# Fitting a nanobody to the strand edge of an endonuclease

An exposed β-strand is an awkward thing to bind. Its backbone offers hydrogen bonds only to a partner in the right register, and the polar side chains around it give up water reluctantly. The site on this endonuclease, from a bacterium of the candidate phyla, combined such a strand with a helix and a loop, mixing charges and amides with hydrophobic patches.

Target sequence: MYYVYILRSGSNNKYYIGYTSDLNQRIKSHNSGRNKSTKVGIPWKVVHNEQFEDKKSAWLREKQIKDYKGGEAFKKLINGGVA

Starting nanobody (VHH): EVQLLESGGGLVQAGDSLRLSCAASGRTFSIQLEGWFRQAPGKEREFVAAILSGGTITYYADSVKGRFTISRDNAKNTVYLQMNSLKPEDTAIYYCAAAREYYPDLVSKASEYDYWGQGTQVTVSS

Co-folded model of the target and the binder:
């Protein structure tokens, strides 16, 4: 099982998009300062996640969400999905 | 504007099983985390179990691990708590709760949850 996730920083309000096979461990890693790209934004809240059975589907979805570049499609996701 | 409605409480004997339901309505698309808390007379509300909106990641209090199972029916917007091998110390009002966003380390904290049900009584006699 793979997860695509969106985090929001409690300190600078920026967003981080990633994917993982272990959501809890990955978010704990972000919040413990072990990832350079997210260290300055600690603490991070989970604001969205999607499940996938395979890694390729999760990777493609992560890329798609990153390609929204914070636009309207992205805003729809973080407001609770398709709508 | 999420509404949560618990059902399935009652009086049972020690060793019995009981299944609680929590039906969600309203803006349920924003919910990322759902859980159960319980409060015994004279005690603070304590965490029981939680489940992510995807339905596969779960959390349990140590006191219920192995006996209780949380699950979710996404089509019905309903979360279940299957309680097996009930003990008198499980006697409490059980509350369903939901959160729009969460810190993973804080899923056991009542302050993390935005919406609450009215509670359903579970009484386990010896």

All structures and binding outcomes here came from computational prediction, and none was measured. Residues are numbered sequentially along each chain, without an antibody numbering scheme.

At the start, the binder's CDR1 lay against target V47, H48 and G80, while CDR2 reached Y3, L23, N24 and Q51. CDR3 ran along target P43 to V47 and also touched R8 and I27.

## 1. T56N

The predicted affinity conferred by T56N roughly equalled that of the starting design. In CDR2, threonine had hydrogen-bonded to target Y3 and Q51 and packed on Q51, whereas asparagine only grazed these residues and M1. The threonine's bonds apparently added little, perhaps because water could replace them. T56 stayed.

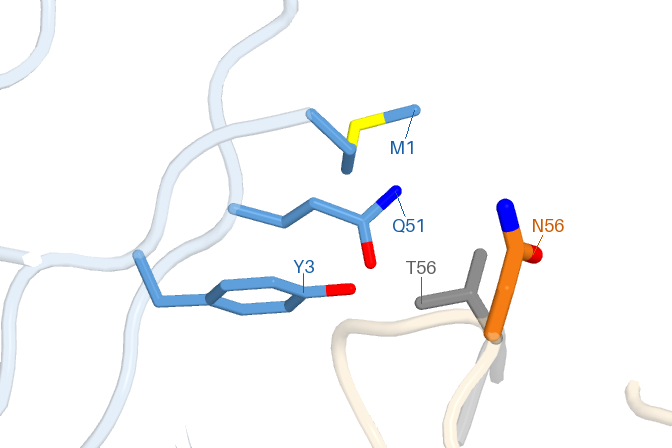
T56N beside target M1, Y3 and Q51, with the old side chain in gray, the new one in orange and target residues in blue. Here and below, any dashes link polar atoms that lie close in one sampled model; the text goes by what most predictions agree on, which may be fewer bonds.

## 2. S53T

Put simply, S53T left the binder sticking about as tightly as before in the model. This CDR2 serine had only brushed target N49, and threonine made no lasting contact. The extra methyl group seemed to find nothing useful, and S53 was retained.

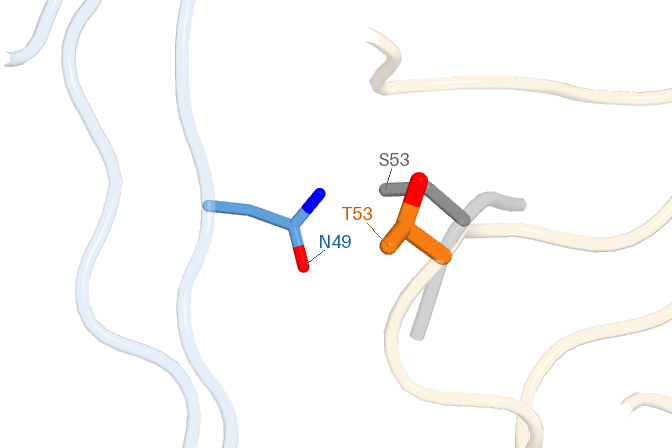
S53T near target N49.

## 3. Y102L

When we introduced Y102L, the prediction was looser binding. In CDR3, Y102 had packed on target V46 and formed a backbone-to-backbone hydrogen bond with it. The leucine mutant could not be placed reliably on the target. Leucine has the same backbone groups, so the tyrosine side chain probably helped hold that pairing in place. Y102 stayed.

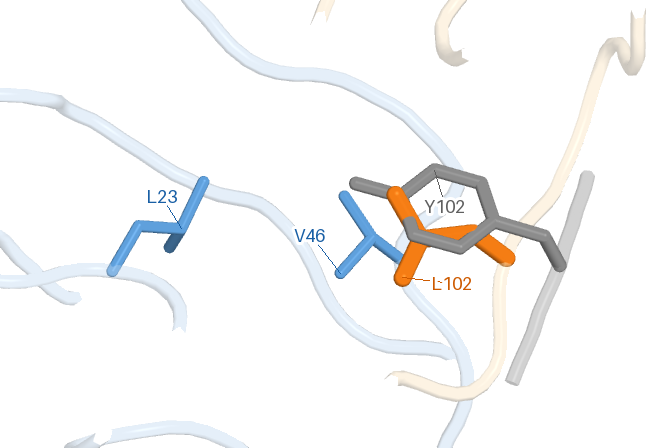
Y102L with target L23 and V46.

## 4. P104F

The P104F variant kept about the same predicted affinity. This CDR3 proline had rested on target I27 and V46, and phenylalanine extended the packing to L23 and N24. The patch evidently had room for a larger nonpolar ring, but the added contact may have been offset by losing proline's rigidity. The substitution was not kept.

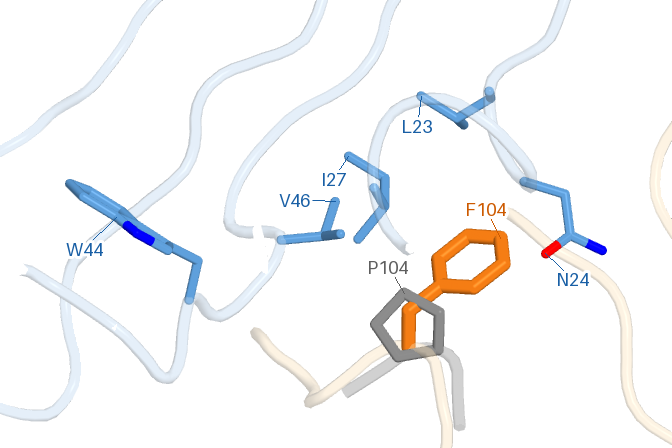
P104F among target L23, N24, I27, W44 and V46.

## 5. Y102I

The computed affinity with Y102I trailed that of the best design so far. Isoleucine is hydrophobic and favors strand conformations, yet no dependable pose emerged to show it pairing with target V46 as tyrosine had. Those properties alone seemed insufficient, and tyrosine remained.

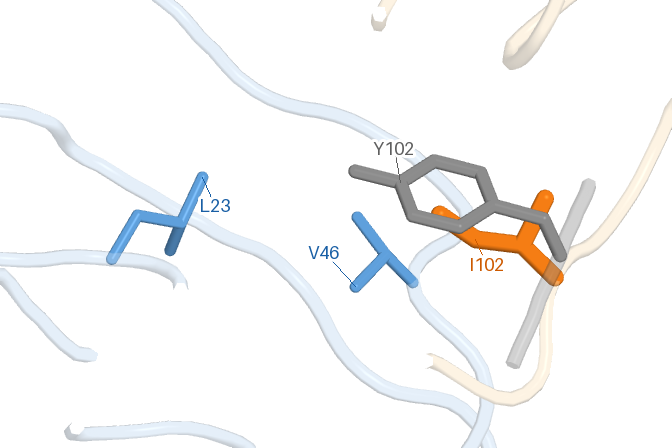
Y102I with target L23 and V46.

## 6. G54T/Y103F

Together, G54T/Y103F made the binder stick less tightly in the prediction. G54 in CDR2 had skimmed target Q51, while Y103 in CDR3 had packed on P43, W44 and K45. The mutant's placement was uncertain. Threonine might have strained a turn suited to glycine, but its effect could not be separated from the loss of the tyrosine hydroxyl. Neither substitution went forward.

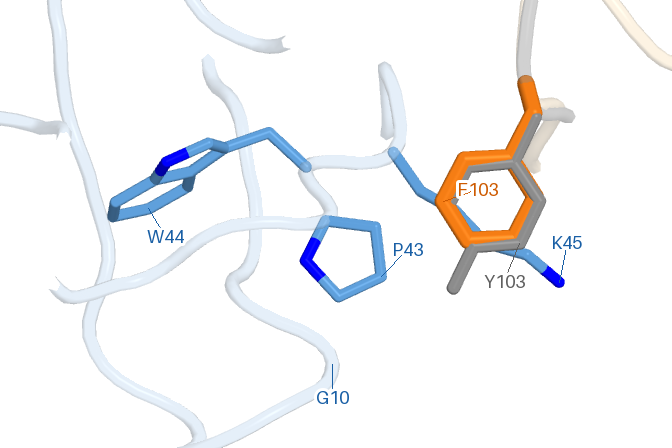
Y103F with target G10, P43, W44 and K45.

## 7. Y102R

With Y102R, what we saw in the model was looser binding. Tyrosine's packing and backbone bond at target V46 gave way to an unresolved binding mode. A flexible, charged side chain was presumably a poor substitute for a flat ring on this nonpolar spot, and it was discarded.

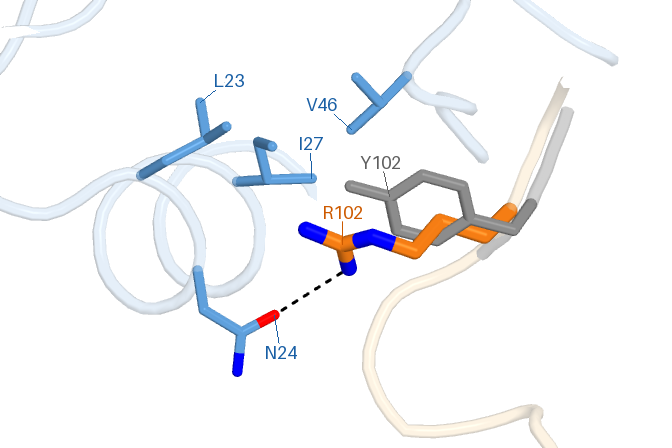
Y102R with target L23, N24, I27 and V46.

## 8. Y102A

The Y102A variant lost predicted affinity. Alanine removed the ring that had covered target V46, and again there was no trustworthy pose. Since so small a residue is unlikely to clash, the simplest reading was that tyrosine itself supplied something the interface needed. It stayed.

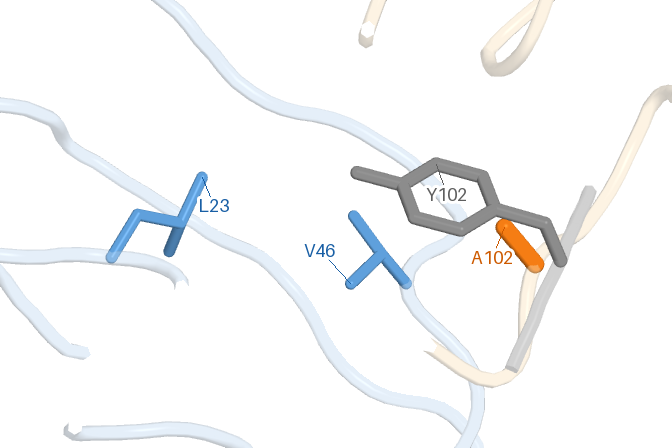
Y102A with target L23 and V46.

## 9. E101D

The affinity expected from E101D about matched that of the best design so far. This CDR3 glutamate had formed salt bridges with target R8 and K45 and packed on K45 and V47. Aspartate preserved the charge, which may have sufficed, but the pose was too uncertain to tell whether the bridges survived. E101 was retained.

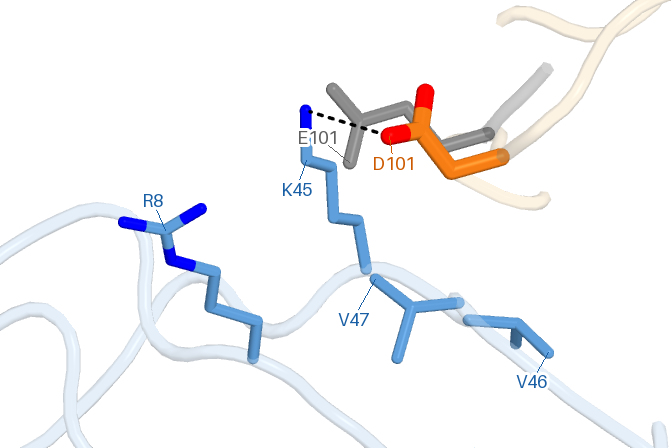
E101D with target R8, K45, V46 and V47.

## 10. P104R

In short, P104R was predicted to make the binder hold less tightly. Proline's contacts with target I27 and V46 were replaced by no convincing arrangement. As phenylalanine had been tolerated, bulk alone was an unlikely cause. A positive charge on a hydrophobic patch near target K28 was more plausible. Proline stayed.

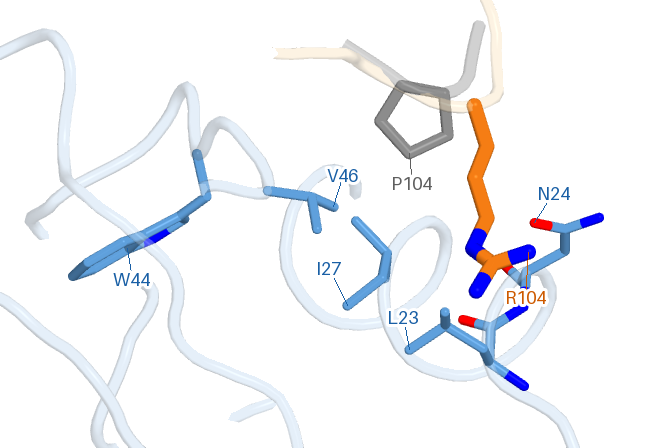
P104R laid onto the earlier design's pose, with target L23, N24, I27, W44 and V46.

## 11. S53Y/T56L

When we introduced S53Y/T56L, modelled binding held about steady. Where S53 had brushed target N49, Y53 made a hydrogen bond to Q51 involving the backbone. L56 gave up threonine's bonds to Y3 and Q51 and packed on M1 and Q51. Both positions looked permissive, although a gain at one could have hidden a loss at the other. Neither change was adopted.

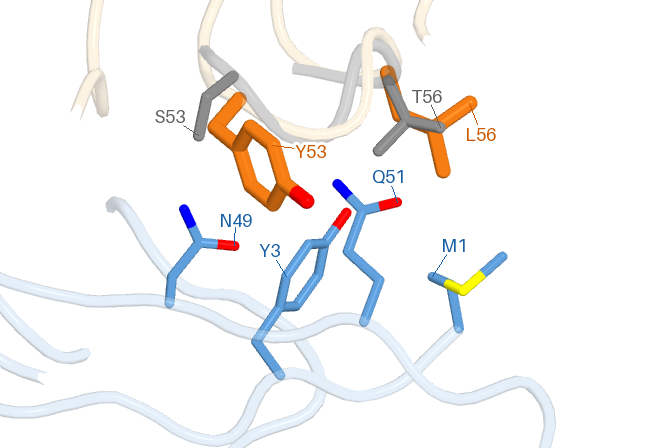
S53Y/T56L with target M1, Y3, N49 and Q51.

## 12. G54N/Y102A

The G54N/Y102A variant lost affinity in the prediction. Without a reliable pose, neither the light touch of position 54 on target Q51 nor the pairing of position 102 with V46 could be traced. Y102A had been unfavorable alone, so this said little about asparagine beyond its failure to compensate. Both were dropped.

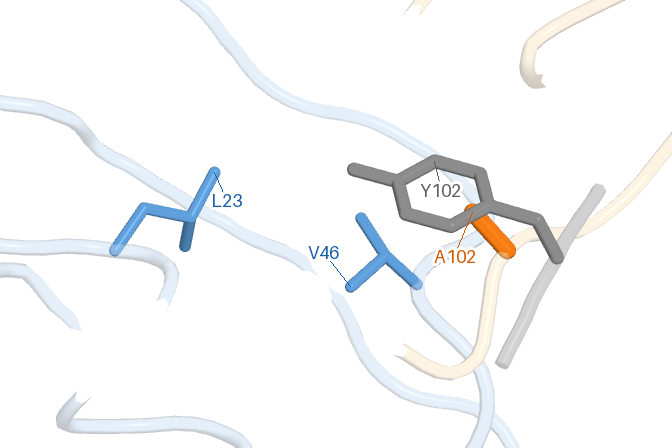
The Y102A substitution of this mutant, with target L23 and V46.

## 13. Y59R

The predicted affinity conferred by Y59R was level with that of the best design so far. Arginine preserved this CDR2 tyrosine's hydrogen bond to target N24 but not its packing there, and binder I57 lost contact with target Y3. A polar partner for N24 may have been enough. Y59 remained.

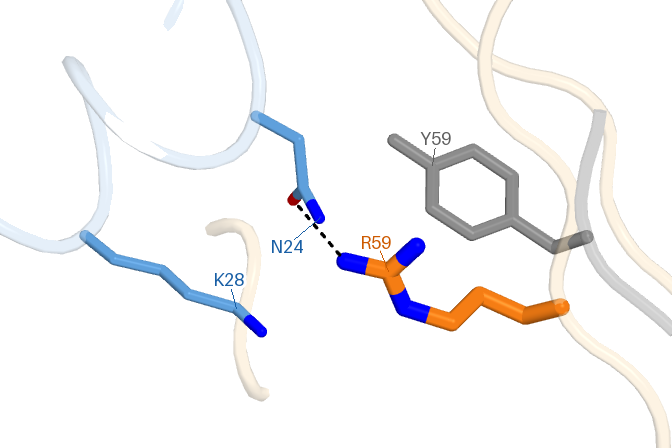
Y59R with target N24 and K28.

## 14. Q32N/G55A

Put simply, Q32N/G55A made the binder stick more tightly in the model. In CDR1, Q32 had packed on target V47 and H48, whereas the shorter asparagine hydrogen-bonded to the V47 backbone. In CDR2, G55 had scarcely reached target Q51, but alanine packed on both Y3 and Q51.

Nearby, binder G54 gained a backbone-to-backbone bond with Q51, and T56 gained a backbone-mediated bond to the same residue. T56 lost its bond to Y3, and binder E101 its salt bridge to K45. Closer pairing with the target strand plausibly outweighed these losses, though neither substitution could be credited alone. Both were carried forward.

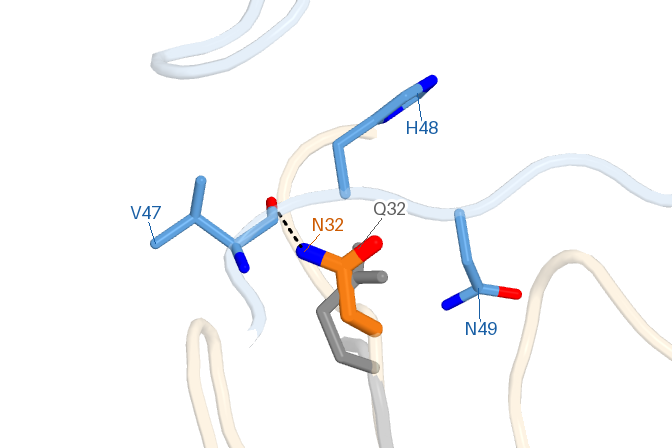
Q32N with target V47, H48 and N49.

## 15. E101R

Once we introduced E101R, predicted binding became far looser. Glutamate had been bridging to target R8 and packing on K45 and V47, and the mutant had no credible pose. Reversing the charge probably turned attraction to R8 and K45 into repulsion, consistent with the earlier tolerance of aspartate. E101 stayed.

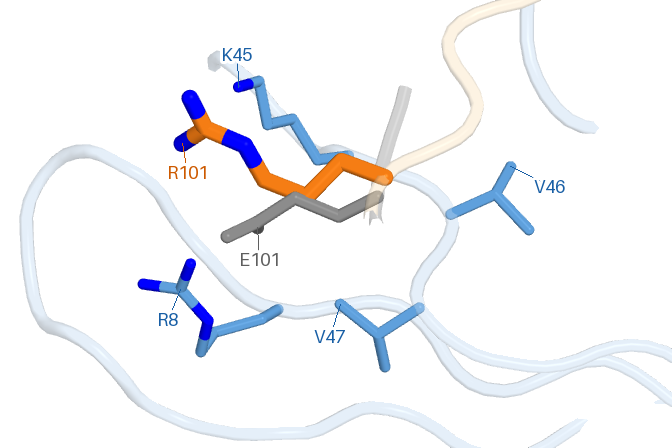
E101R laid onto the earlier design's pose, with target R8, K45, V46 and V47.

## 16. Y103D

The Y103D variant gained a great deal of predicted affinity. Tyrosine had packed on target P43, W44 and K45, while aspartate only grazed I27, N31 and K45. Elsewhere in the binder, E112 formed a salt bridge with K45, as E101 lost packing on V47 and P104 on V46.

Aspartate's own contacts did not explain so large a gain. Removing the ring may have opened K45 to E112, and another negative charge probably suited this basic surface. D103 joined N32 and A55 in the best design so far.

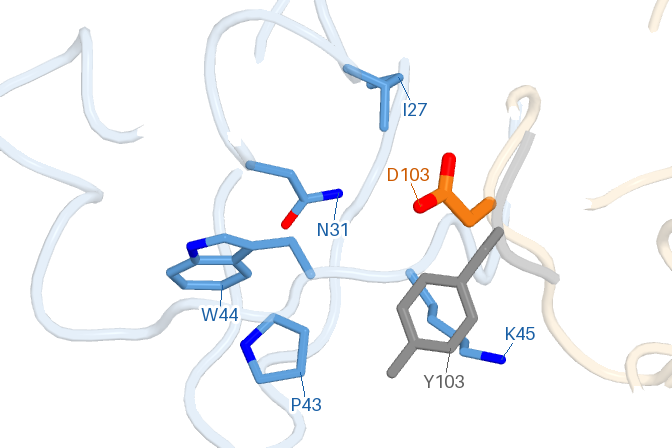
Y103D with target I27, N31, P43, W44 and K45.

## 17. F29S

The computed affinity with F29S exceeded that of the best design so far. By now this CDR1 phenylalanine lay across the target's tail, from N79 to A83. Serine packed only on G80 and hydrogen-bonded to its backbone, while binder G54 gained a backbone-mediated bond to target N49. A small donor may have suited the glycine-rich tail better and let CDR2 settle against the strand. S29 was kept.

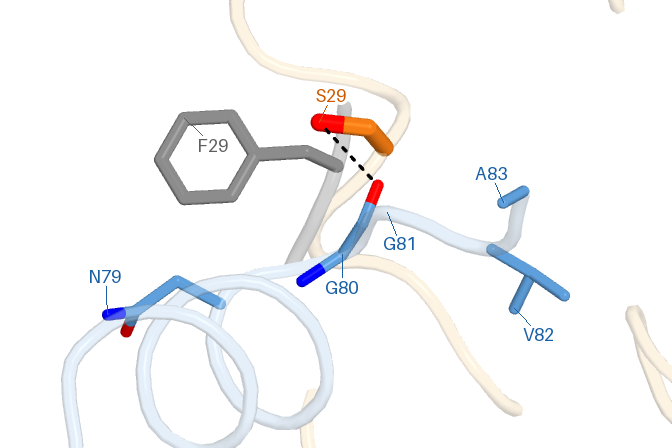
F29S with target N79, G80, G81, V82 and A83.

## What this target wants

The best design overall carried F29S/Q32N/G55A/Y103D. It had a confidently modelled interface and was predicted to bind far better than the start.

Final sequence: EVQLLESGGGLVQAGDSLRLSCAASGRTSSINLEGWFRQAPGKEREFVAAILSGATITYYADSVKGRFTISRDNAKNTVYLQMNSLKPEDTAIYYCAAAREYDPDLVSKASEYDYWGQGTQVTVSS

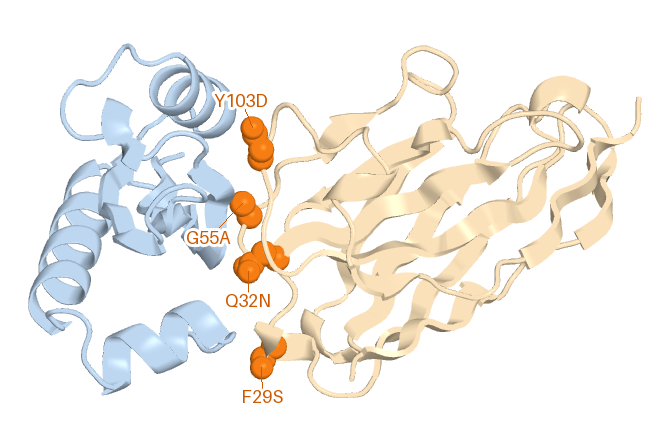
The final complex, with the target in pale blue, the binder in pale orange and side chains that differ from the start as orange spheres.

The predictions favored a binder that hydrogen-bonds along the target strand from V46 to Q51. Binder Y102 was the clearest anchor, pairing with and packing on V46 and, in the final model, also bonding to N49. N32 met the V47 backbone, G54 paired with Q51, and A55 packed on Y3 and Q51, although N32 and A55 were only tested together.

Around that strand, the predictions favored acidic CDR3 residues, with binder E101 facing target R8, E112 facing K45, and D103 ultimately hydrogen-bonding to N31. Position 104 suited a nonpolar ring against target I27, and position 29 a small donor for the G80 backbone. Binder positions 53, 56 and 59 tolerated the changes tried without benefit.

The changes to avoid, on these predictions, were aliphatic or basic replacements for Y102 and arginine at 101 or 104. Broader packing was no guarantee of improvement either, since the binder's aromatic residues at 29 and 103 were both outdone by small polar ones.